The binder covers a surface of the bacterial UPF0102 protein A2297_09190 made up of one face of a helix, the edge of a strand and several nearby loops. Every structure and every verdict on binding here comes from computer prediction, and none has been measured.

Target sequence: MVYYKKEVGKQGEDEAARYLRENGYEITDRNFRTRFGEIDIVALENKDIVFVEVKKRNNSSFGTAQAAVDFRKQGKLVKMAFQYIKSKNCGGANFRFDVLAISNGNIELIKNAFSARRGSYY

Starting minibinder, 75 residues: ETYFLSSPDNIFFILEKDEDGETYELVAFLVNEKPNGTRVEETRYKAKSIEEALELARKYVRENTDSDELEIEVE

Computed backbone of the complex, before any changes:
Amino acid sequence: MVYYKKEVGKQGEDEAARYLRENGYEITDRNFRTRFGEIDIVALENKDIVFVEVKKRNNSSFGTAQAAVDFRKQGKLVKMAFQYIKSKNCGGANFRFDVLAISNGNIELIKNAFSARRGSYY
Amino acid sequence: ETYFLSSPDNIFFILEKDEDGETYELVAFLVNEKPNGTRVEETRYKAKSIEEALELARKYVRENTDSDELEIEVE
């Protein structure tokens, strides 16, 4: 039977949020729902809007979480981010996408993990 | 219905039918990629039809880039 890795769960997201706060982020929203899915964490870092994807990894090999978000998911996150910006009327602000990976009690935060580039079509 | 539109450059659009069911809102996002993040400028238009919205989107692209391409993806 194939077991698919799903969401990190509430405990993992709480751990991620705590780590982000300890690292200078101010959490503004969690589990923001859009028609394309849910944004795990939205935060501010020095007035930048940061959309954070939280990932759980079972990978112990040498490698990074940098490739953990495939292009299809990146495209969905970009659409969700624009819907967030539209709904909150926060155009004119800077924004970026970060990935926070949790692996065996370790946390890896990748800032600017991917861009809002057009090449992520669905 | 919500449509996403894009140009090869740093422009994205959200096109949605208004609550009244007769008009559309076109929101243009002009994206400027920086080493430390992304800056977006938001401009909103009202349109009476999808055709009018597409003409507005093409005009926006011409005015804000050297590109004349508008690629449309519908979801």

At the start, the binder lays its strands across the target helix. Binder F12, I14, F29, V31 and V40 gather around target F82, while binder E16 and E25 form salt bridges with target K86. The binder's fourth strand makes backbone hydrogen bonds with target G92 and F95. Each round mutates the template, meaning the best design so far.

Round 1 combines N36G and E75H, and the pair scores above the starting design. Binder N36, in a loop, only grazes the target, and glycine there has no steady contact. In the fifth strand, H75 rests against target F36 and K79 as the glutamate did, but without the salt bridge to K79. Elsewhere, binder F4 reaches target F82 and binder D9 pairs with target R117, while a backbone hydrogen bond to target N112 disappears. Neither mutation can be credited alone, and both enter the template.

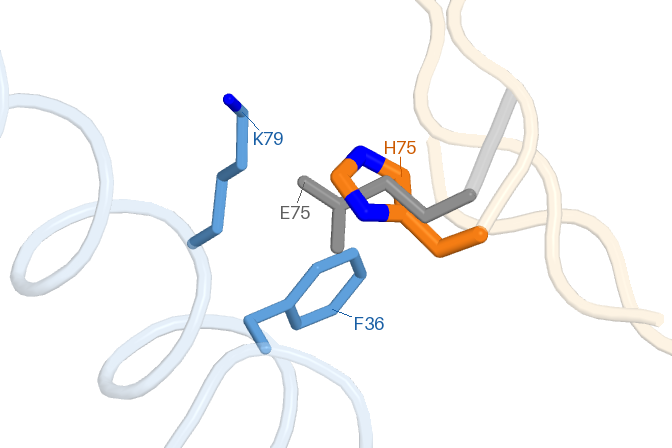
E75H beside target F36 and K79, with the old binder laid onto the new pose, the old side chain gray, the new one orange and target residues blue. In every panel, a dashed line is a polar contact in that particular model; the discussion ignores those that don't recur across predictions.

Round 2 tries F12M with T38G, and computed binding goes down sharply. In the second strand, F12 lies against target F82 and Y121, whereas methionine keeps only F82. In the fourth, glycine preserves the backbone hydrogen bond to target F95 but gives up threonine's packing against it. Thinner cover on the target's aromatic rings is a plausible cause, though the two effects cannot be separated.

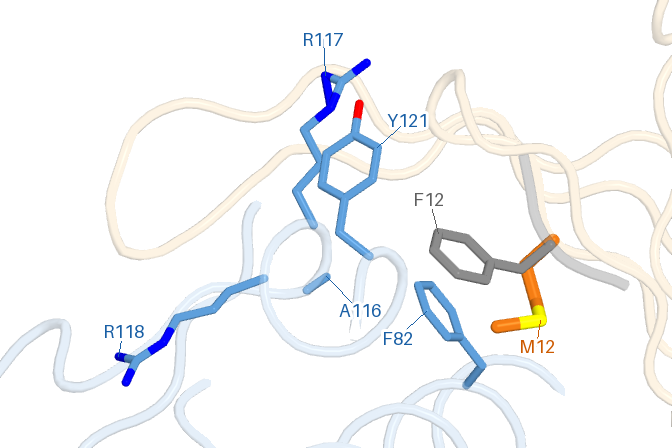
F12M with target F82, A116, R117, R118 and Y121.

In round 3, S6V and G37M together come out behind in the prediction. Neither original residue has a steady partner on the target. Now V6, in the first strand, meets target Y121, and M37, in a loop, meets target N94, while binder D9 loses its salt bridge. The added contacts may fail to repay the loss of a flexible loop glycine, but either mutation could be responsible.

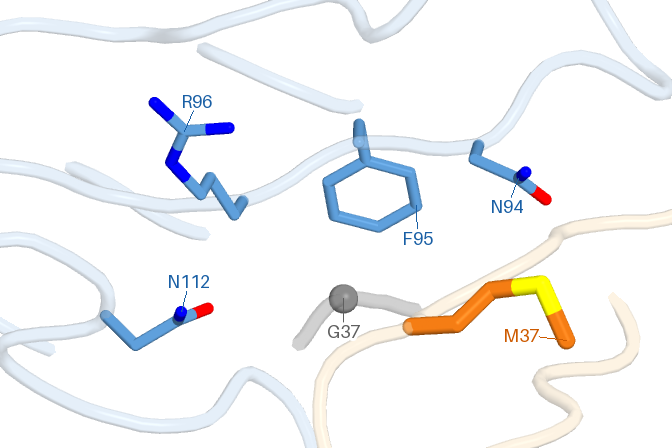
G37M near target N94, F95, R96 and N112.

Round 4 makes V27F, which scores below the template. Both side chains lean on target K86 from the third strand, but with phenylalanine present, binder E25 and R44 no longer sit close to that lysine. The ring finds no new partner and may simply crowd a spot that valine already fills.

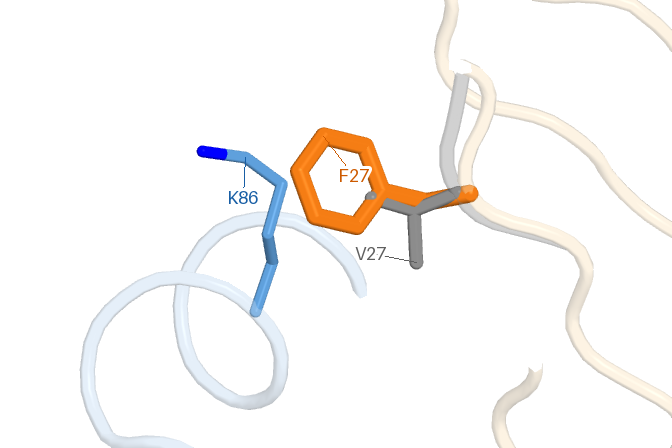
V27F next to target K86.

Round 5 pairs I14D with V31P and is expected to reduce affinity greatly. From the second strand, I14 spans target F82, Q83 and K86, and aspartate trades all that packing for a salt bridge to K86. P31 still touches target F82 as valine did, but proline lacks the backbone NH that helps hold a sheet together. Lost nonpolar contact and a disturbed third strand could each contribute.

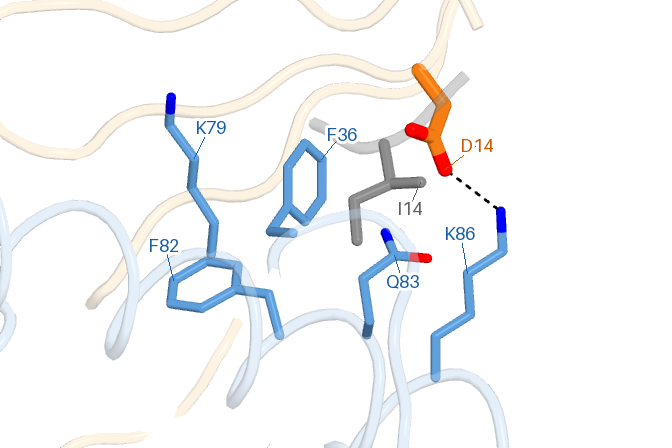
I14D with target F36, K79, F82, Q83 and K86.

Round 6 reverses a charge with E33K, and computed binding holds about level. The third-strand glutamate hydrogen-bonds to target S115 and lies against R117, while lysine bonds to the backbone of target A116. Elsewhere, a salt bridge to target R118 appears as one to R117 goes. This target loop seems to accept either arrangement, and the template keeps E33.

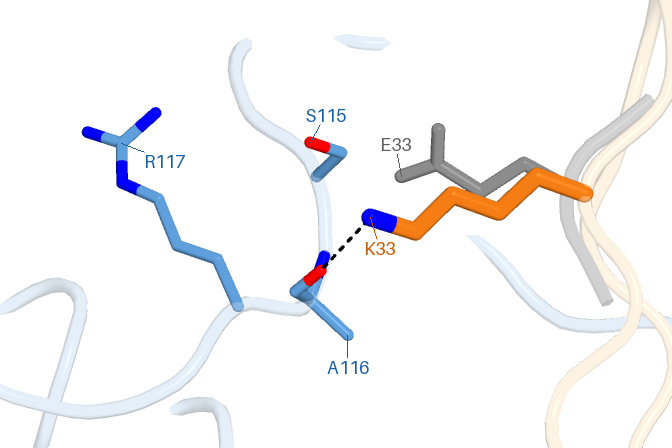
E33K alongside target S115, A116 and R117.

Round 7 brings V40I, and the design falls behind the template. Both residues hold the fourth strand's backbone hydrogen bond to target G92 and touch target F95, but isoleucine contacts target F82 in place of I85. The exchange suggests a snug space between the target's helix and strand, where an extra methyl group is awkward to fit.

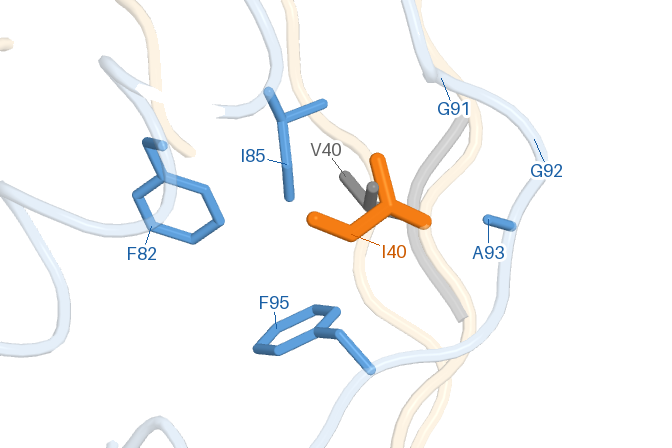
V40I among target F82, I85, G92 and F95.

With F4I and G37V in round 8, computed binding goes down. In the first strand, F4 touches target F36, K79 and F82, and isoleucine falls short of F82. V37 adds a contact with target N94, as methionine did. Both designs that replace binder G37 lose ground, which hints that the loop prefers glycine, but each carries a second mutation that could account for the loss.

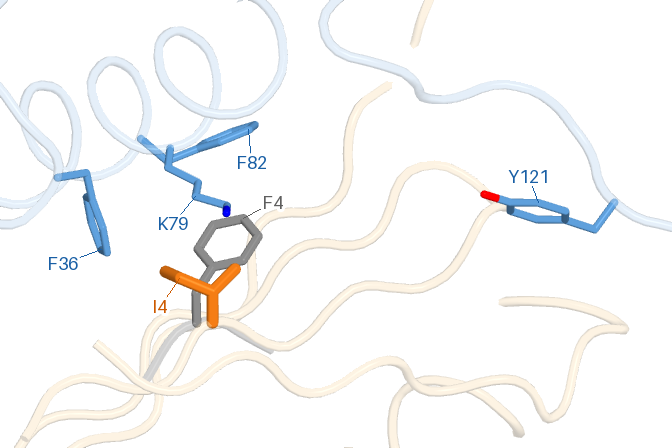
F4I with target F36, K79, F82 and Y121.

Round 9 tests F12K alone, and it scores below the template. Lysine stays against target F82 but loses Y121, and binder F4 also slips off F82. Farther away, a hydrogen bond to target R35 and a salt bridge to target K79 vanish. Taken with the methionine variant, this suggests that a flexible chain is a poor substitute for a flat ring here.

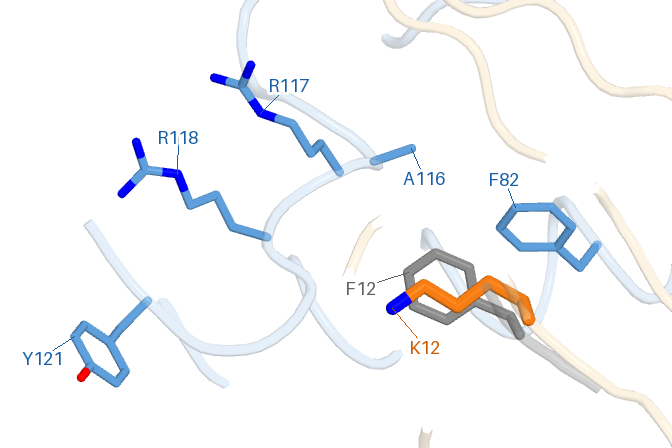
F12K with target F82, A116, R117, R118 and Y121.

Round 10 introduces N10G, which is expected to enhance affinity. At the start of the second strand, asparagine rests on target R117, which glycine hardly reaches. Binder D9 loses its salt bridge to that arginine, while binder R39 gains a hydrogen bond to target N94. The local contacts do not explain the gain, though glycine may ease the turn and let the binder settle differently. N10G joins the template.

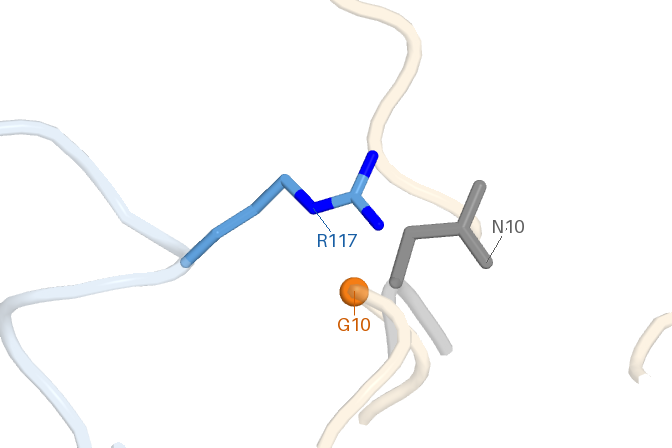
N10G beside target R117.

Round 11 makes R39E, and the design comes out far behind in the prediction. From the fourth strand, R39 lies along target G92 and N94, hydrogen-bonding to the backbone of G92 and to N94. Glutamate only brushes target A93 and N94, and the whole pose shifts. It is shorter than arginine and cannot donate the same hydrogen bonds, which probably loosens the hold on the target strand.

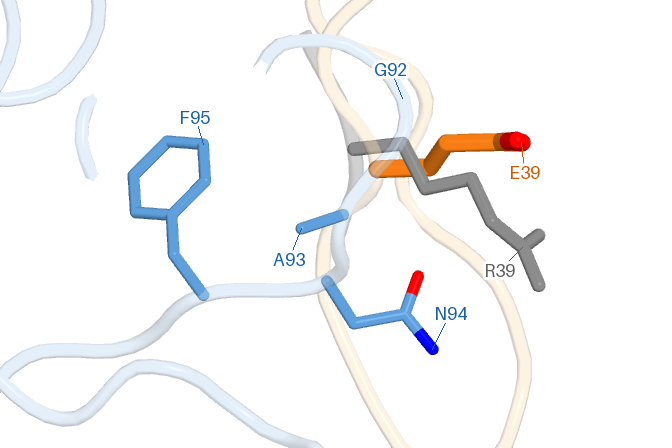
R39E along target G92, A93, N94 and F95.

In round 12, R39L scores far below the template. Leucine makes only glancing contact with target G92, A93 and N94, and arginine's hydrogen bonds are again absent. Since an uncharged replacement also does badly, the previous result is unlikely to reflect negative charge alone. Arginine's reach and hydrogen bonding appear to be what matter.

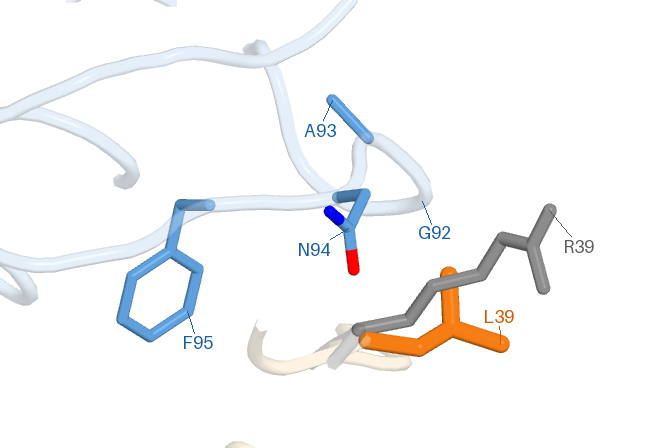
R39L along target G92, A93, N94 and F95.

Round 13 shortens an acid with E25D, leaving predicted affinity essentially unchanged. The third-strand glutamate forms a salt bridge with target K86, whereas aspartate has no lasting target contact. That bridge seems to contribute little, perhaps because binder E16 also pairs with the lysine. The template retains E25.

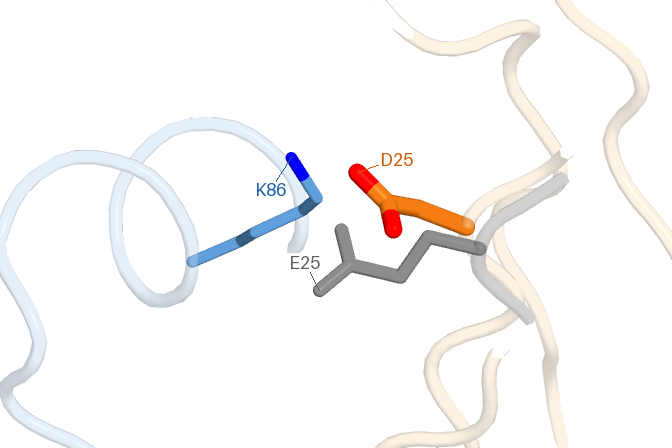
E25D near target K86.

Round 14 lengthens an acid with D9E and scores on a par with the template. The loop aspartate now barely meets target R117, and the glutamate variant makes a backbone hydrogen bond to it. A polar contact between loops may gain little over contact with water. The mutation is not carried forward.

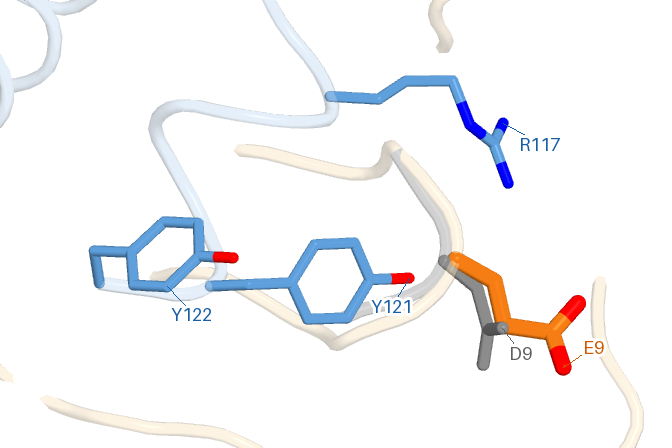
D9E with target R117, Y121 and Y122.

Round 15 puts V27E and V31W into the third strand, and computed binding drops steeply. E27 keeps valine's contact with target K86 and adds a salt bridge. W31 extends beyond valine's partners, target F82 and R117, to F95, F97 and A116. However, the pose shifts, and binder T2 loses its packing against target R35 and F36, as does binder F4 against target K79. The bulky indole may be levering the binder out of place, although its effect is not isolated.

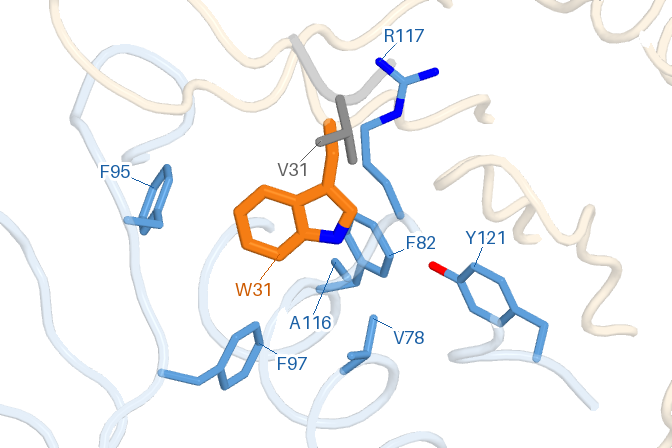
V31W among target F82, F95, F97, A116 and R117.

In round 16, F12Y roughly ties with the template. Tyrosine keeps the contact with target F82, gives up one with S120 and hydrogen-bonds to the target backbone at A116 and R118. Alongside the methionine and lysine results, this points to the aromatic ring as the useful feature, with the hydroxyl merely tolerated. F12 stays.

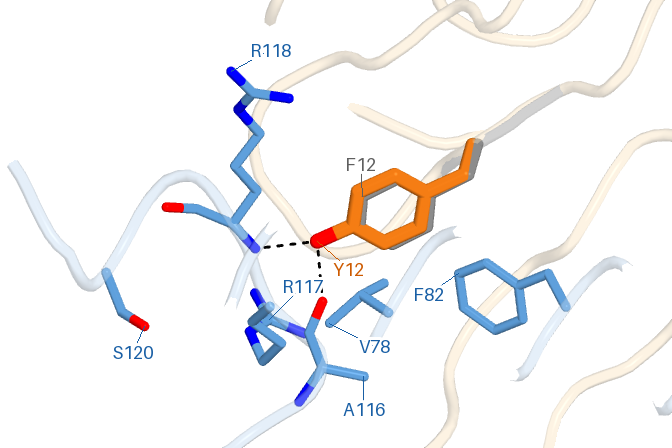
F12Y with target F82, A116, R118 and S120.

Round 17 tries E25M, and computed binding hardly moves. Like aspartate, methionine drops the salt bridge to target K86 and finds no steady partner, while a few packing contacts change elsewhere. With the charge itself now removed at no clear cost, the position looks permissive. The template is unchanged.

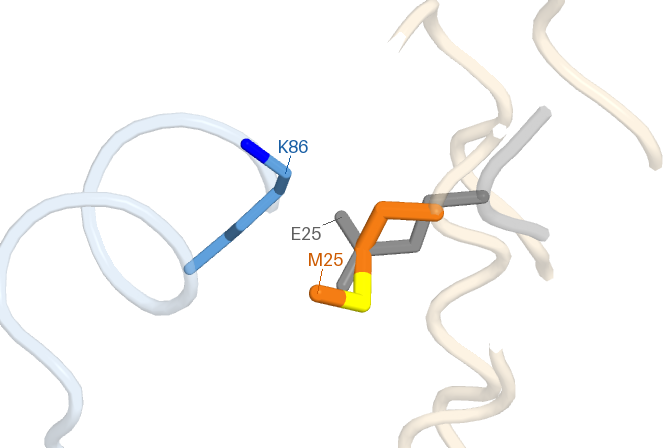
E25M near target K86.

Round 18 makes I14Q, which is expected to reduce affinity by a wide margin. Glutamine only skims target Q83 and K86 and loses isoleucine's contact with F82, and binder E16 loses a hydrogen bond to target Q83. This single mutation supports what round 5 could only suggest, that the position needs a nonpolar side chain against the helix.

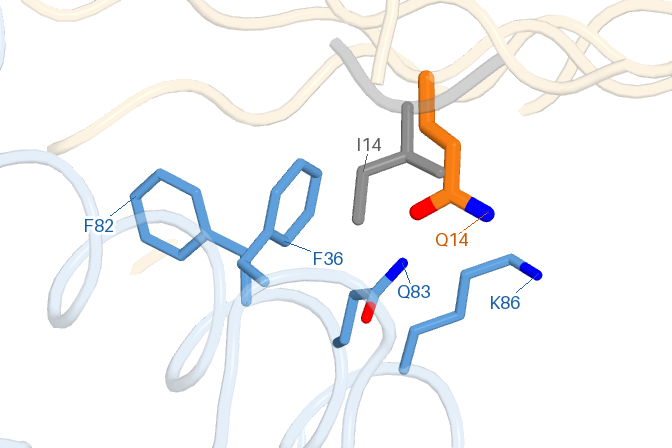
I14Q with target F36, F82, Q83 and K86.

Round 19 tests T38A, and it comes out ahead in the prediction. Alanine keeps both the backbone hydrogen bond to target F95 and the packing that glycine lacked in round 2. Binder V31 now reaches F95 too, and binder V40 adds a backbone hydrogen bond with target A93, although some contact with target N94 is lost. A methyl group may be small enough to let the strands pair more closely while still touching the ring. T38A is kept.

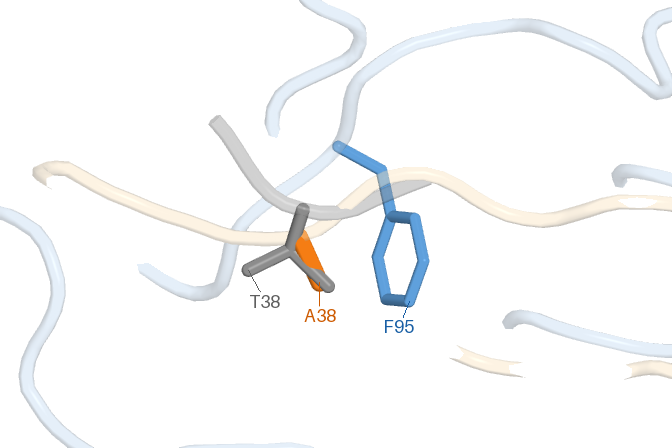
T38A beside target F95.

The best design carries N10G, N36G, T38A and E75H. It scores far above the start, and its interface is predicted with confidence.

Final sequence: ETYFLSSPDGIFFILEKDEDGETYELVAFLVNEKPGGARVEETRYKAKSIEEALELARKYVRENTDSDELEIEVH

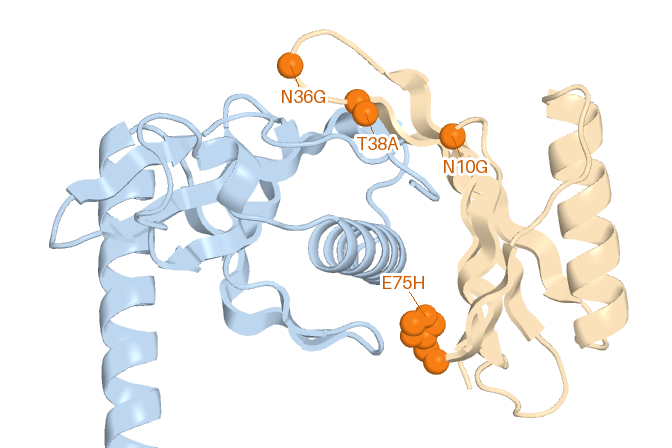
The whole final complex, with the target pale blue, the binder pale orange and the side chains that differ from the start as orange spheres.

The predictions favor a binder that surrounds target F82 with closely fitting nonpolar side chains. That means an aromatic ring at binder position 12, either phenylalanine or tyrosine, and a hydrophobic residue such as isoleucine at 14, supported by F4, F29 and V31. They also favor backbone pairing with the target strand from G92 to F95. There the binder does best with a small alanine at 38, a long hydrogen-bonding arginine at 39 and a valine at 40 that fits against target I85 and F95.

Around this core, glycine is favored at binder position 10, and G36 and H75 are supported only as a pair. Binder positions 9, 25 and 33 tolerate the substitutions tried, so their charged contacts appear secondary. The predictions argue against a polar residue at 14, a flexible chain at 12, loss of the arginine at 39 and extra bulk at 27 or 40. Proline or tryptophan at 31, glycine at 38 and replacements for G37 are also suspect, though each appears only alongside another mutation. On this surface, predicted affinity depends more on preserving the fit against helix and strand than on adding contacts or salt bridges.